Tuning a nanobody against a response regulator receiver domain

The target is a protein from Desulfomicrobium that contains a response regulator receiver domain; the sequence shown may be only one domain of it. The site spans two helical stretches and nearby loops, mixing exposed leucines with many acidic side chains.

Target: MAKILIADDSLFQRLVLSKIVKAQQYDFIEAKNGLEALDILRSHKPDLALLDLNMPELSGLEVLEAASQEGLETDIVVITADIQETTRERCFALGARKILSKPPKEQEVLDALNQLISKN

Starting nanobody: DVQLQASGGGSVQAGGSLRLSCVASQNTAGLILMGWYRQVPGSQRERVALIVGNLIIYAGSVEGRFTISRDNAKNSIYLQMNNLKPEDSAVYYCRAFLGSFYWGQGTQVTVSS

This is the structural model for those sequences.
């Protein structure tokens, strides 16, 4: 059973995303700040991460940079309200696999899960 | 529990240098974050410098002047502060994260013009 990290400081956003993940019969683990997210990436090695950029303690960009420098293998999908092209370019340069706009459409989340989670 | 003891504060003239030290009660290689924050009276604590795994992050106001380093054999981190300015005057706190956040006691840095 695939395990999905859901990292967002908003309880409402985590509930929306966890409902989608659970409906796909995946498990999930939540982080409410960037340090918890990084801790989970290291210790649980989830199959995919859904990562907000605006989190306390450590921003999503700082999580991406730390994960890249540590060679953490979890694929990361960014979900952000920030639509600036420079932010998007930086996320991809730091290894993000996809970037979705907030509020994410359910189908966009499902597409990312289907594309990036190994079924083998 | 992680306990942190900060030291090395003091008074210097502008342009001077200080080195802060923070000793942790457990192996620093296992900590997710260690770093330095500072606070002037009436303000919230602000990030100064962090080590997160292999990543080092500086506040823009101190980049190029301050250097954070780690010595895991001594369970310590350091903040080398060069070219100090009066606006660097603050109480400096070290911080760690391992499942929970931990703060050291503050050490006063005072920079006179």
């Amino acid at each position: 059973m695939a395990k999905i990290l859901i990292a967002d400081d908003s309880l409402f956003q985590r509930l929306v995303l966890s409902k989608i993940v659970k409906a796909q019969q995946y498990d999930f683990i939540e982080a409410k700040n960037g340090l918890e997210a990084l801790d989970i990436l290291r210790s649980h090695k989830p199959d995919l991460a859904l990562l907000d950029l605006n989190m306390p303690e450590l921003s999503g960009l700082e999580v991406l940079e730390a994960a890249s420098q540590e060679g953490l293998e979890t694929d990361i999908v960014v979900i952000t309200a920030d639509i600036q092209e420079t932010t998007r370019e930086r996320c991809f340069a730091l290894g993000a696999r996809k970037i979705l706009s907030k509020p994410p459409k359910e189908q966009e989340v499902l597409d990312a899960l289907n594309q990036l989670i190994s079924k083998n | 529990d992680v306990q942190l003891q900060a030291s090395g504060g003091g008074s210097v003239q502008a342009g001077g240098s200080l080195r802060l030290s923070c000793v942790a009660s457990q192996n620093t290689a296992g900590l997710i974050l260690m770093g330095w924050y500072r606070q002037v009276p009436g303000s919230q604590r602000e990030r100064v410098a962090l080590i997160v795994g292999n990543l080092i992050i500086y506040a823009g106001s101190v980049e190029g002047r301050f250097t954070i380093s780690r010595d895991n054999a001594k369970n310590s981190i350091y903040l080398q502060m060069n070219n100090l300015k009066p606006e660097d005057s603050a109480v400096y706190y070290c911080r760690a994260f391992l499942g929970s956040f931990y703060w050291g006691q503050g050490t006063q840095v005072t920079v006179s013009s």

Residues are numbered sequentially along each chain, not by an antibody scheme. All structures and outcomes here are computed predictions, untested by experiment.

One target helix presents L35, L38, D39 and R42, another presents E62, E65, A66, Q69 and E70, and a loop supplies E57 and L58. Each mutant is built on the current lead, initially the starting nanobody, and compared with it. All replacements are in the binder.

What does S100T do in CDR3? It is predicted to be strongly deleterious. The serine has no steady contact with the target, yet one added methyl group leaves the model unable to place the binder confidently. The contacts do not explain this.

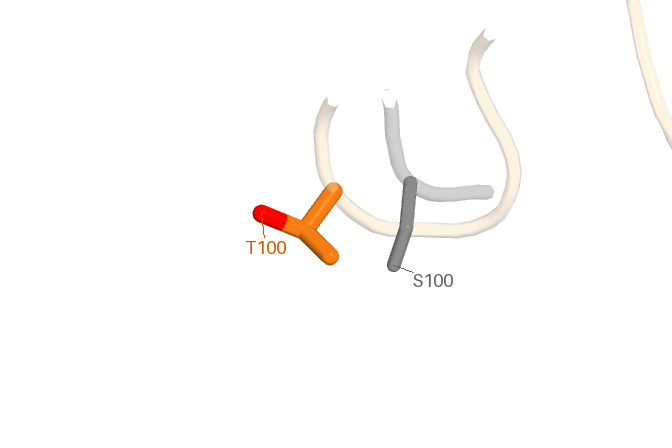
S100T, with no target residue near enough to draw; in the close-ups, old side chains are gray, new ones orange and target residues blue. Here and below, any dashes link polar atoms that lie close in one sampled model; the description keeps to bonds found in a majority of the models.

How does G53R fare in CDR2? The prediction is strongly deleterious. The glycine only grazes the target's R42 and E70, and with arginine there is no reliable pose. A long cation could pair with E70, but may instead crowd or repel R42.

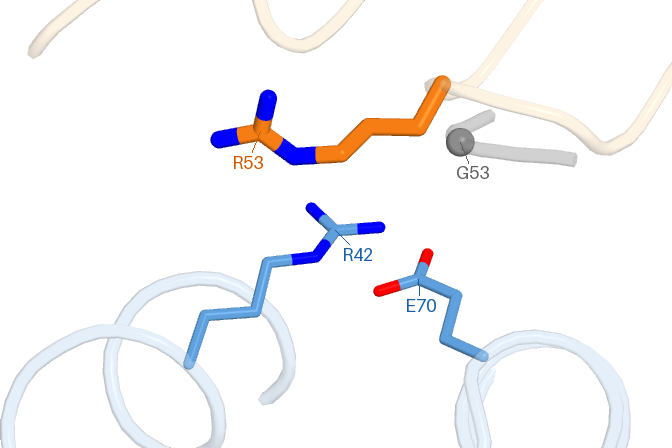
G53R beside target R42 and E70.

What about F97L, in CDR3? This is predicted to be highly deleterious. The phenylalanine rests against target L35, while the leucine mutant has no dependable placement. Hydrophobicity alone seems insufficient here, perhaps because the ring's breadth matters.

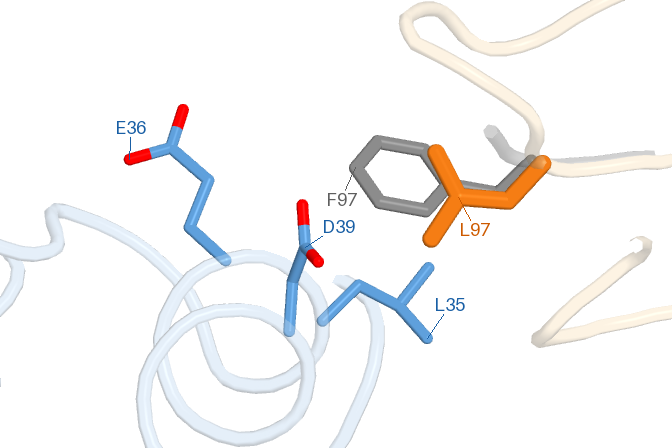
F97L overlaid on the lead's pose, with target L35, E36 and D39.

And L55R/F97Y, spanning CDR2 and CDR3? Together they are predicted to be strongly deleterious. Binder L55 lies against target E65, A66 and Q69, and F97 against L35, but the mutant cannot be positioned with confidence. Arginine may fit poorly over the small A66, although this pair cannot separate the two effects.

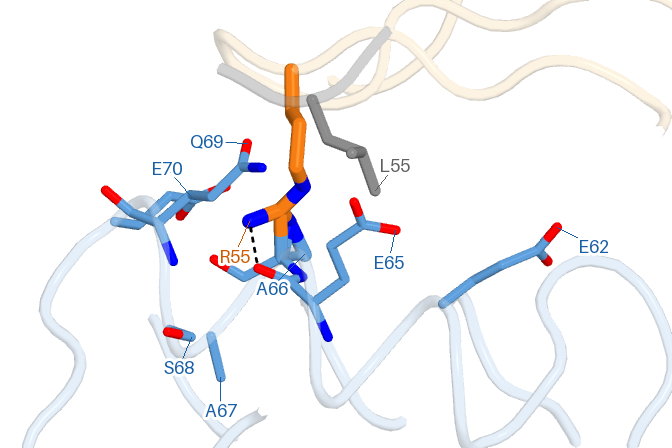
L55R near target E62, E65, A66, Q69 and E70.

What happens with R95G in CDR3? It is predicted to be deleterious. The arginine forms a salt bridge with target E57, whereas glycine makes no lasting contact. The lost charge pair is the likely cost, possibly along with added loop flexibility.

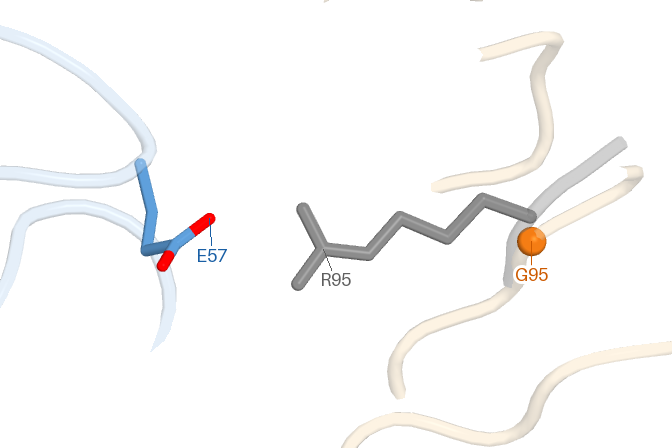
R95G and target E57.

Where does G53K/F97H leave the design? The pair comes out as deleterious, with no trustworthy pose. Lysine puts a positive charge where glycine skimmed target R42 and E70, and histidine puts a smaller, polar ring where phenylalanine met L35. Either could be responsible.

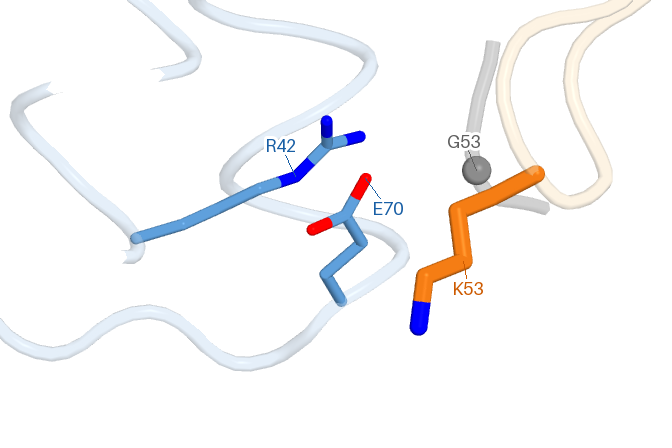
G53K beside target R42 and E70.

What is the effect of G99F in CDR3? A strongly deleterious one is predicted. The glycine just brushes target D39, and with phenylalanine the binder's placement becomes uncertain. The ring may lack room, or the loop may need a backbone shape that glycine adopts easily.

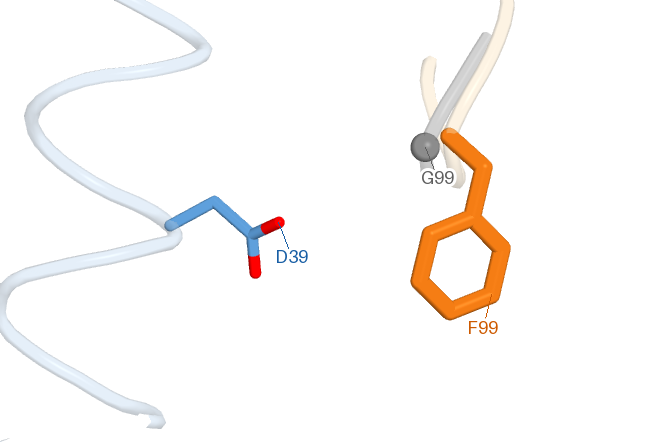
G99F near target D39.

How about I32L/G53V, in CDR1 and CDR2? This mutant is predicted to be strongly beneficial and becomes the current lead. Binder I32 touches target D39 and R42, while leucine also reaches L35 and L38. Valine turns the glancing contact at position 53 into packing against R42. Compact nonpolar groups plausibly suit the arginine's hydrocarbon stem, but this mutant cannot apportion the credit.

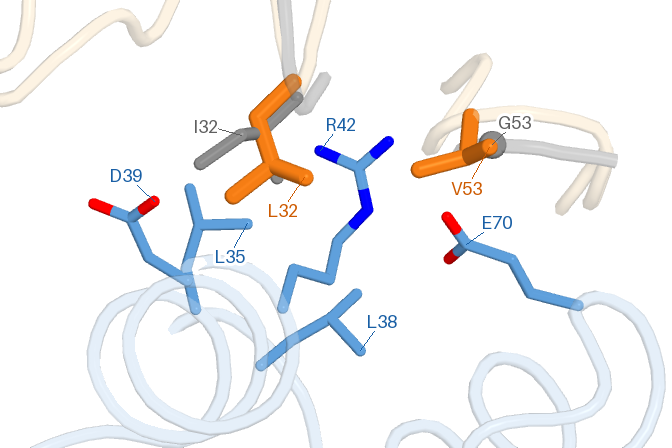
I32L/G53V with target L35, L38, D39, R42 and E70.

What does F97Y do by itself on this background? It is predicted to be beneficial and is carried forward. Tyrosine keeps the ring against target L35 and adds a hydroxyl, which may suit the acidic surroundings, though no new contact accounts for the gain. This casts suspicion on L55R in the earlier pair, although the background has since changed.

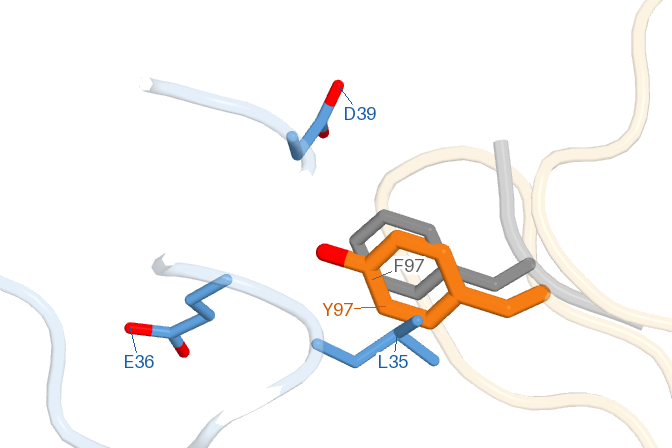
F97Y with target L35, E36 and D39.

What comes of Y97H/F101K, both in CDR3? The predicted result is strongly deleterious. Histidine still touches target L35. Lysine forms a salt bridge with target E57 but gives up phenylalanine's packing on L35 and E57, and binder L55 loses a backbone hydrogen bond that it makes to target Q69 in the lead. The new charge pair apparently cannot repay these losses.

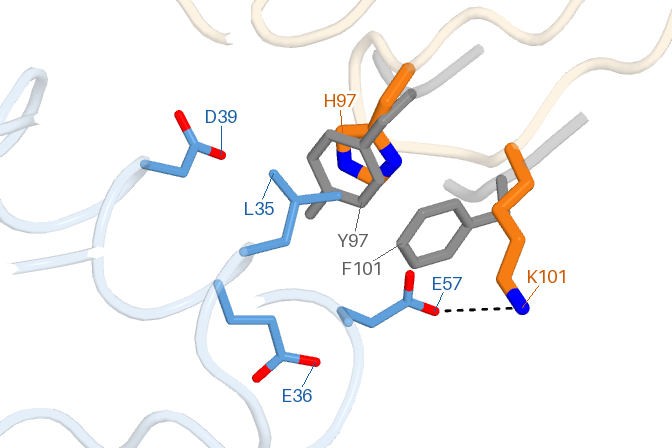
Y97H/F101K with target L35, E36, D39 and E57.

How does L33M play out in CDR1? The replacement is predicted to be beneficial and joins the current lead. Methionine packs against target L35, as leucine does. Elsewhere, binder Y97 gains contact with target D39, while binder L55 stops packing against Q69. The flexible, unbranched side chain may let its neighbors settle more comfortably.

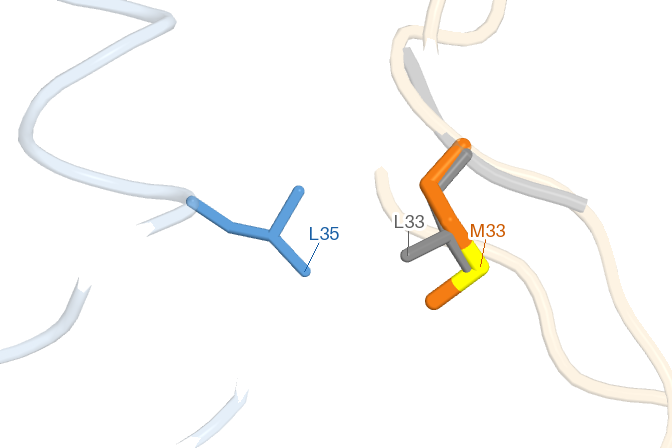
L33M against target L35.

What about F101L? It is predicted to be neutral, so the lead keeps phenylalanine. Both side chains lie against target L35 and E57, suggesting that this position needs nonpolar bulk but not necessarily a ring.

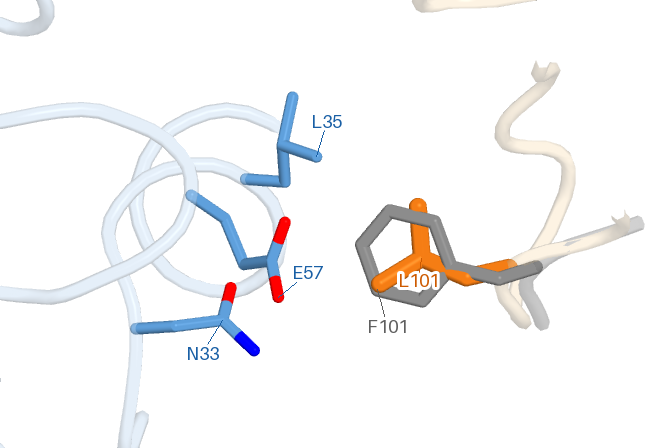
F101L with target N33, L35 and E57.

How does Y97K compare? Strongly deleterious is the prediction. Lysine still reaches target L35 but loses tyrosine's contact with D39, and forms no salt bridge despite the nearby acids. A thin chain is probably a poor substitute for a broad ring.

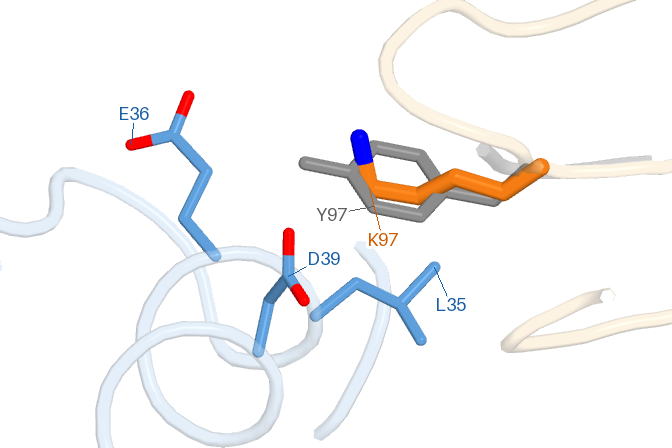
Y97K with target L35, E36 and D39.

And R95H/Y97W? This combination is predicted to be highly deleterious. The salt bridge to target E57 gives way to a hydrogen bond from histidine, and the binder's framework Y37 adds another to E57. Tryptophan stays on target L35 but touches E36 instead of D39. The weakened charge pairing, the larger ring or both may be responsible.

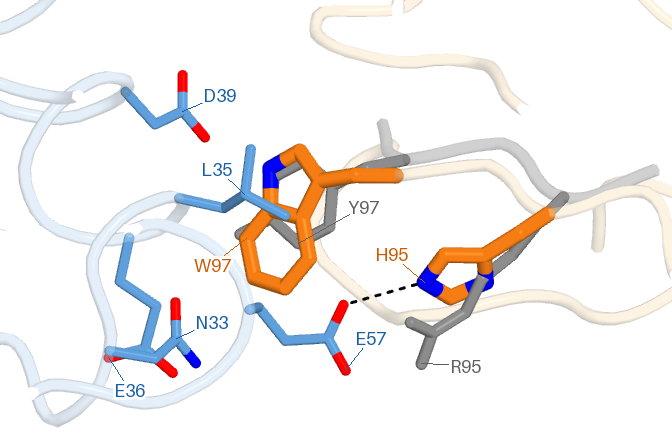
R95H/Y97W with target N33, L35, E36, D39 and E57.

What does the reversion L32I do? It is predicted to be neutral, and leucine stays. Isoleucine touches only target D39, giving up L35, L38 and R42, so those extra contacts seem to matter little here. By inference, G53V may have supplied much of the earlier joint gain.

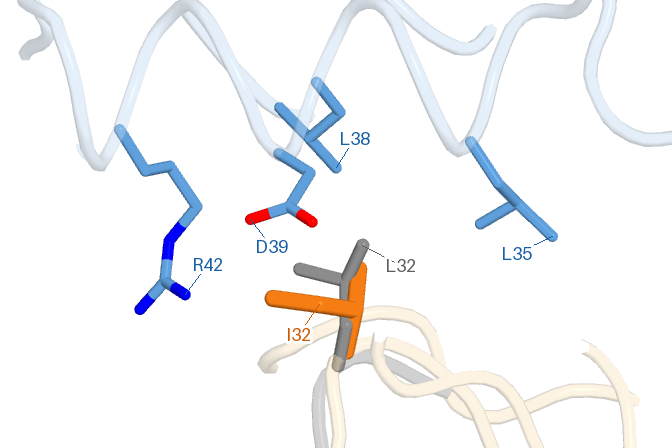
L32I with target L35, L38, D39 and R42.

What follows from V53Y/L55T in CDR2? The pair is predicted to be strongly deleterious. Tyrosine reaches target E70 as well as R42. Threonine keeps A66, loses E65, and both packs against and hydrogen-bonds to Q69. Binder N54 gains a hydrogen bond to E70, but binder L32 loses its contact with R42. The new polar contacts may come at the expense of a snug fit, though neither replacement is isolated.

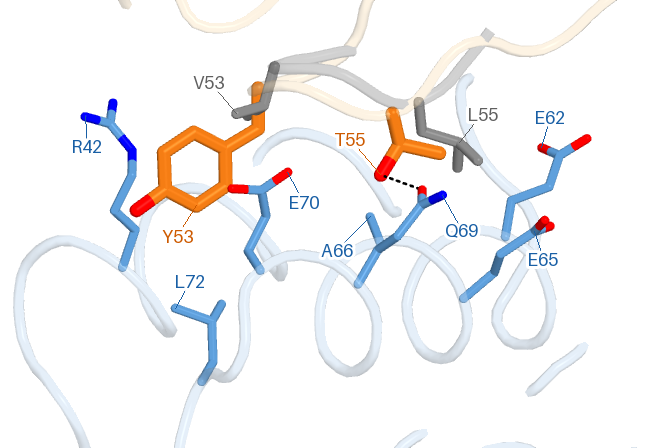
V53Y/L55T with target R42, E62, E65, A66, Q69 and E70.

The best design overall carries I32L/L33M/G53V/F97Y. It is predicted to be a large improvement on the start, with a confidently modelled interface.

Final nanobody: DVQLQASGGGSVQAGGSLRLSCVASQNTAGLLMMGWYRQVPGSQRERVALIVVNLIIYAGSVEGRFTISRDNAKNSIYLQMNNLKPEDSAVYYCRAYLGSFYWGQGTQVTVSS

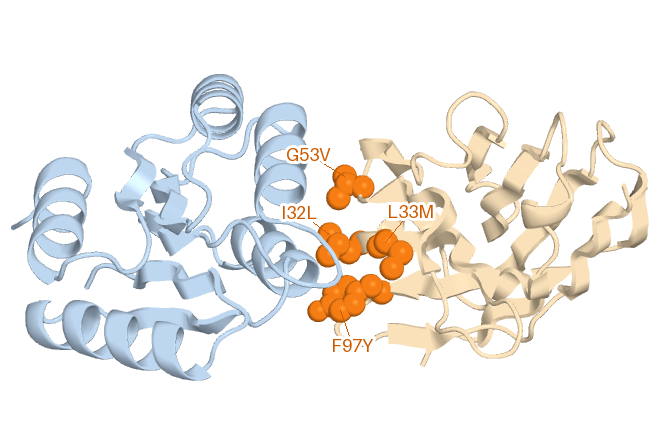
The final complex, with the target pale blue, the binder pale orange and the side chains that differ from the start as orange spheres.

What, then, does this target want from a binder? The predictions favor a largely nonpolar cover over its L35: methionine at binder position 33, tyrosine in preference to phenylalanine at 97, and phenylalanine or leucine at 101. Leucine and isoleucine serve about equally at 32, beside target D39. At 53 they favor a compact valine against target R42, and at 55 keeping leucine over target E65 and A66, although both positions rest partly on paired replacements.

Positive charge is favored at binder R95, which pairs with target E57. The binder's framework R47 also bridges to target E62 and hydrogen-bonds to the E57 backbone, while binder V52 and I57 pack against target L58 and E62, respectively; these three were never varied.

The predictions argue against adding cations just because the site is acidic, since every mutant with a new arginine or lysine does worse. They also disfavor losing the ring at binder position 97, placing long or bulky side chains at 53, and enlarging G99 or S100, where few or no target contacts do not mean freedom to change.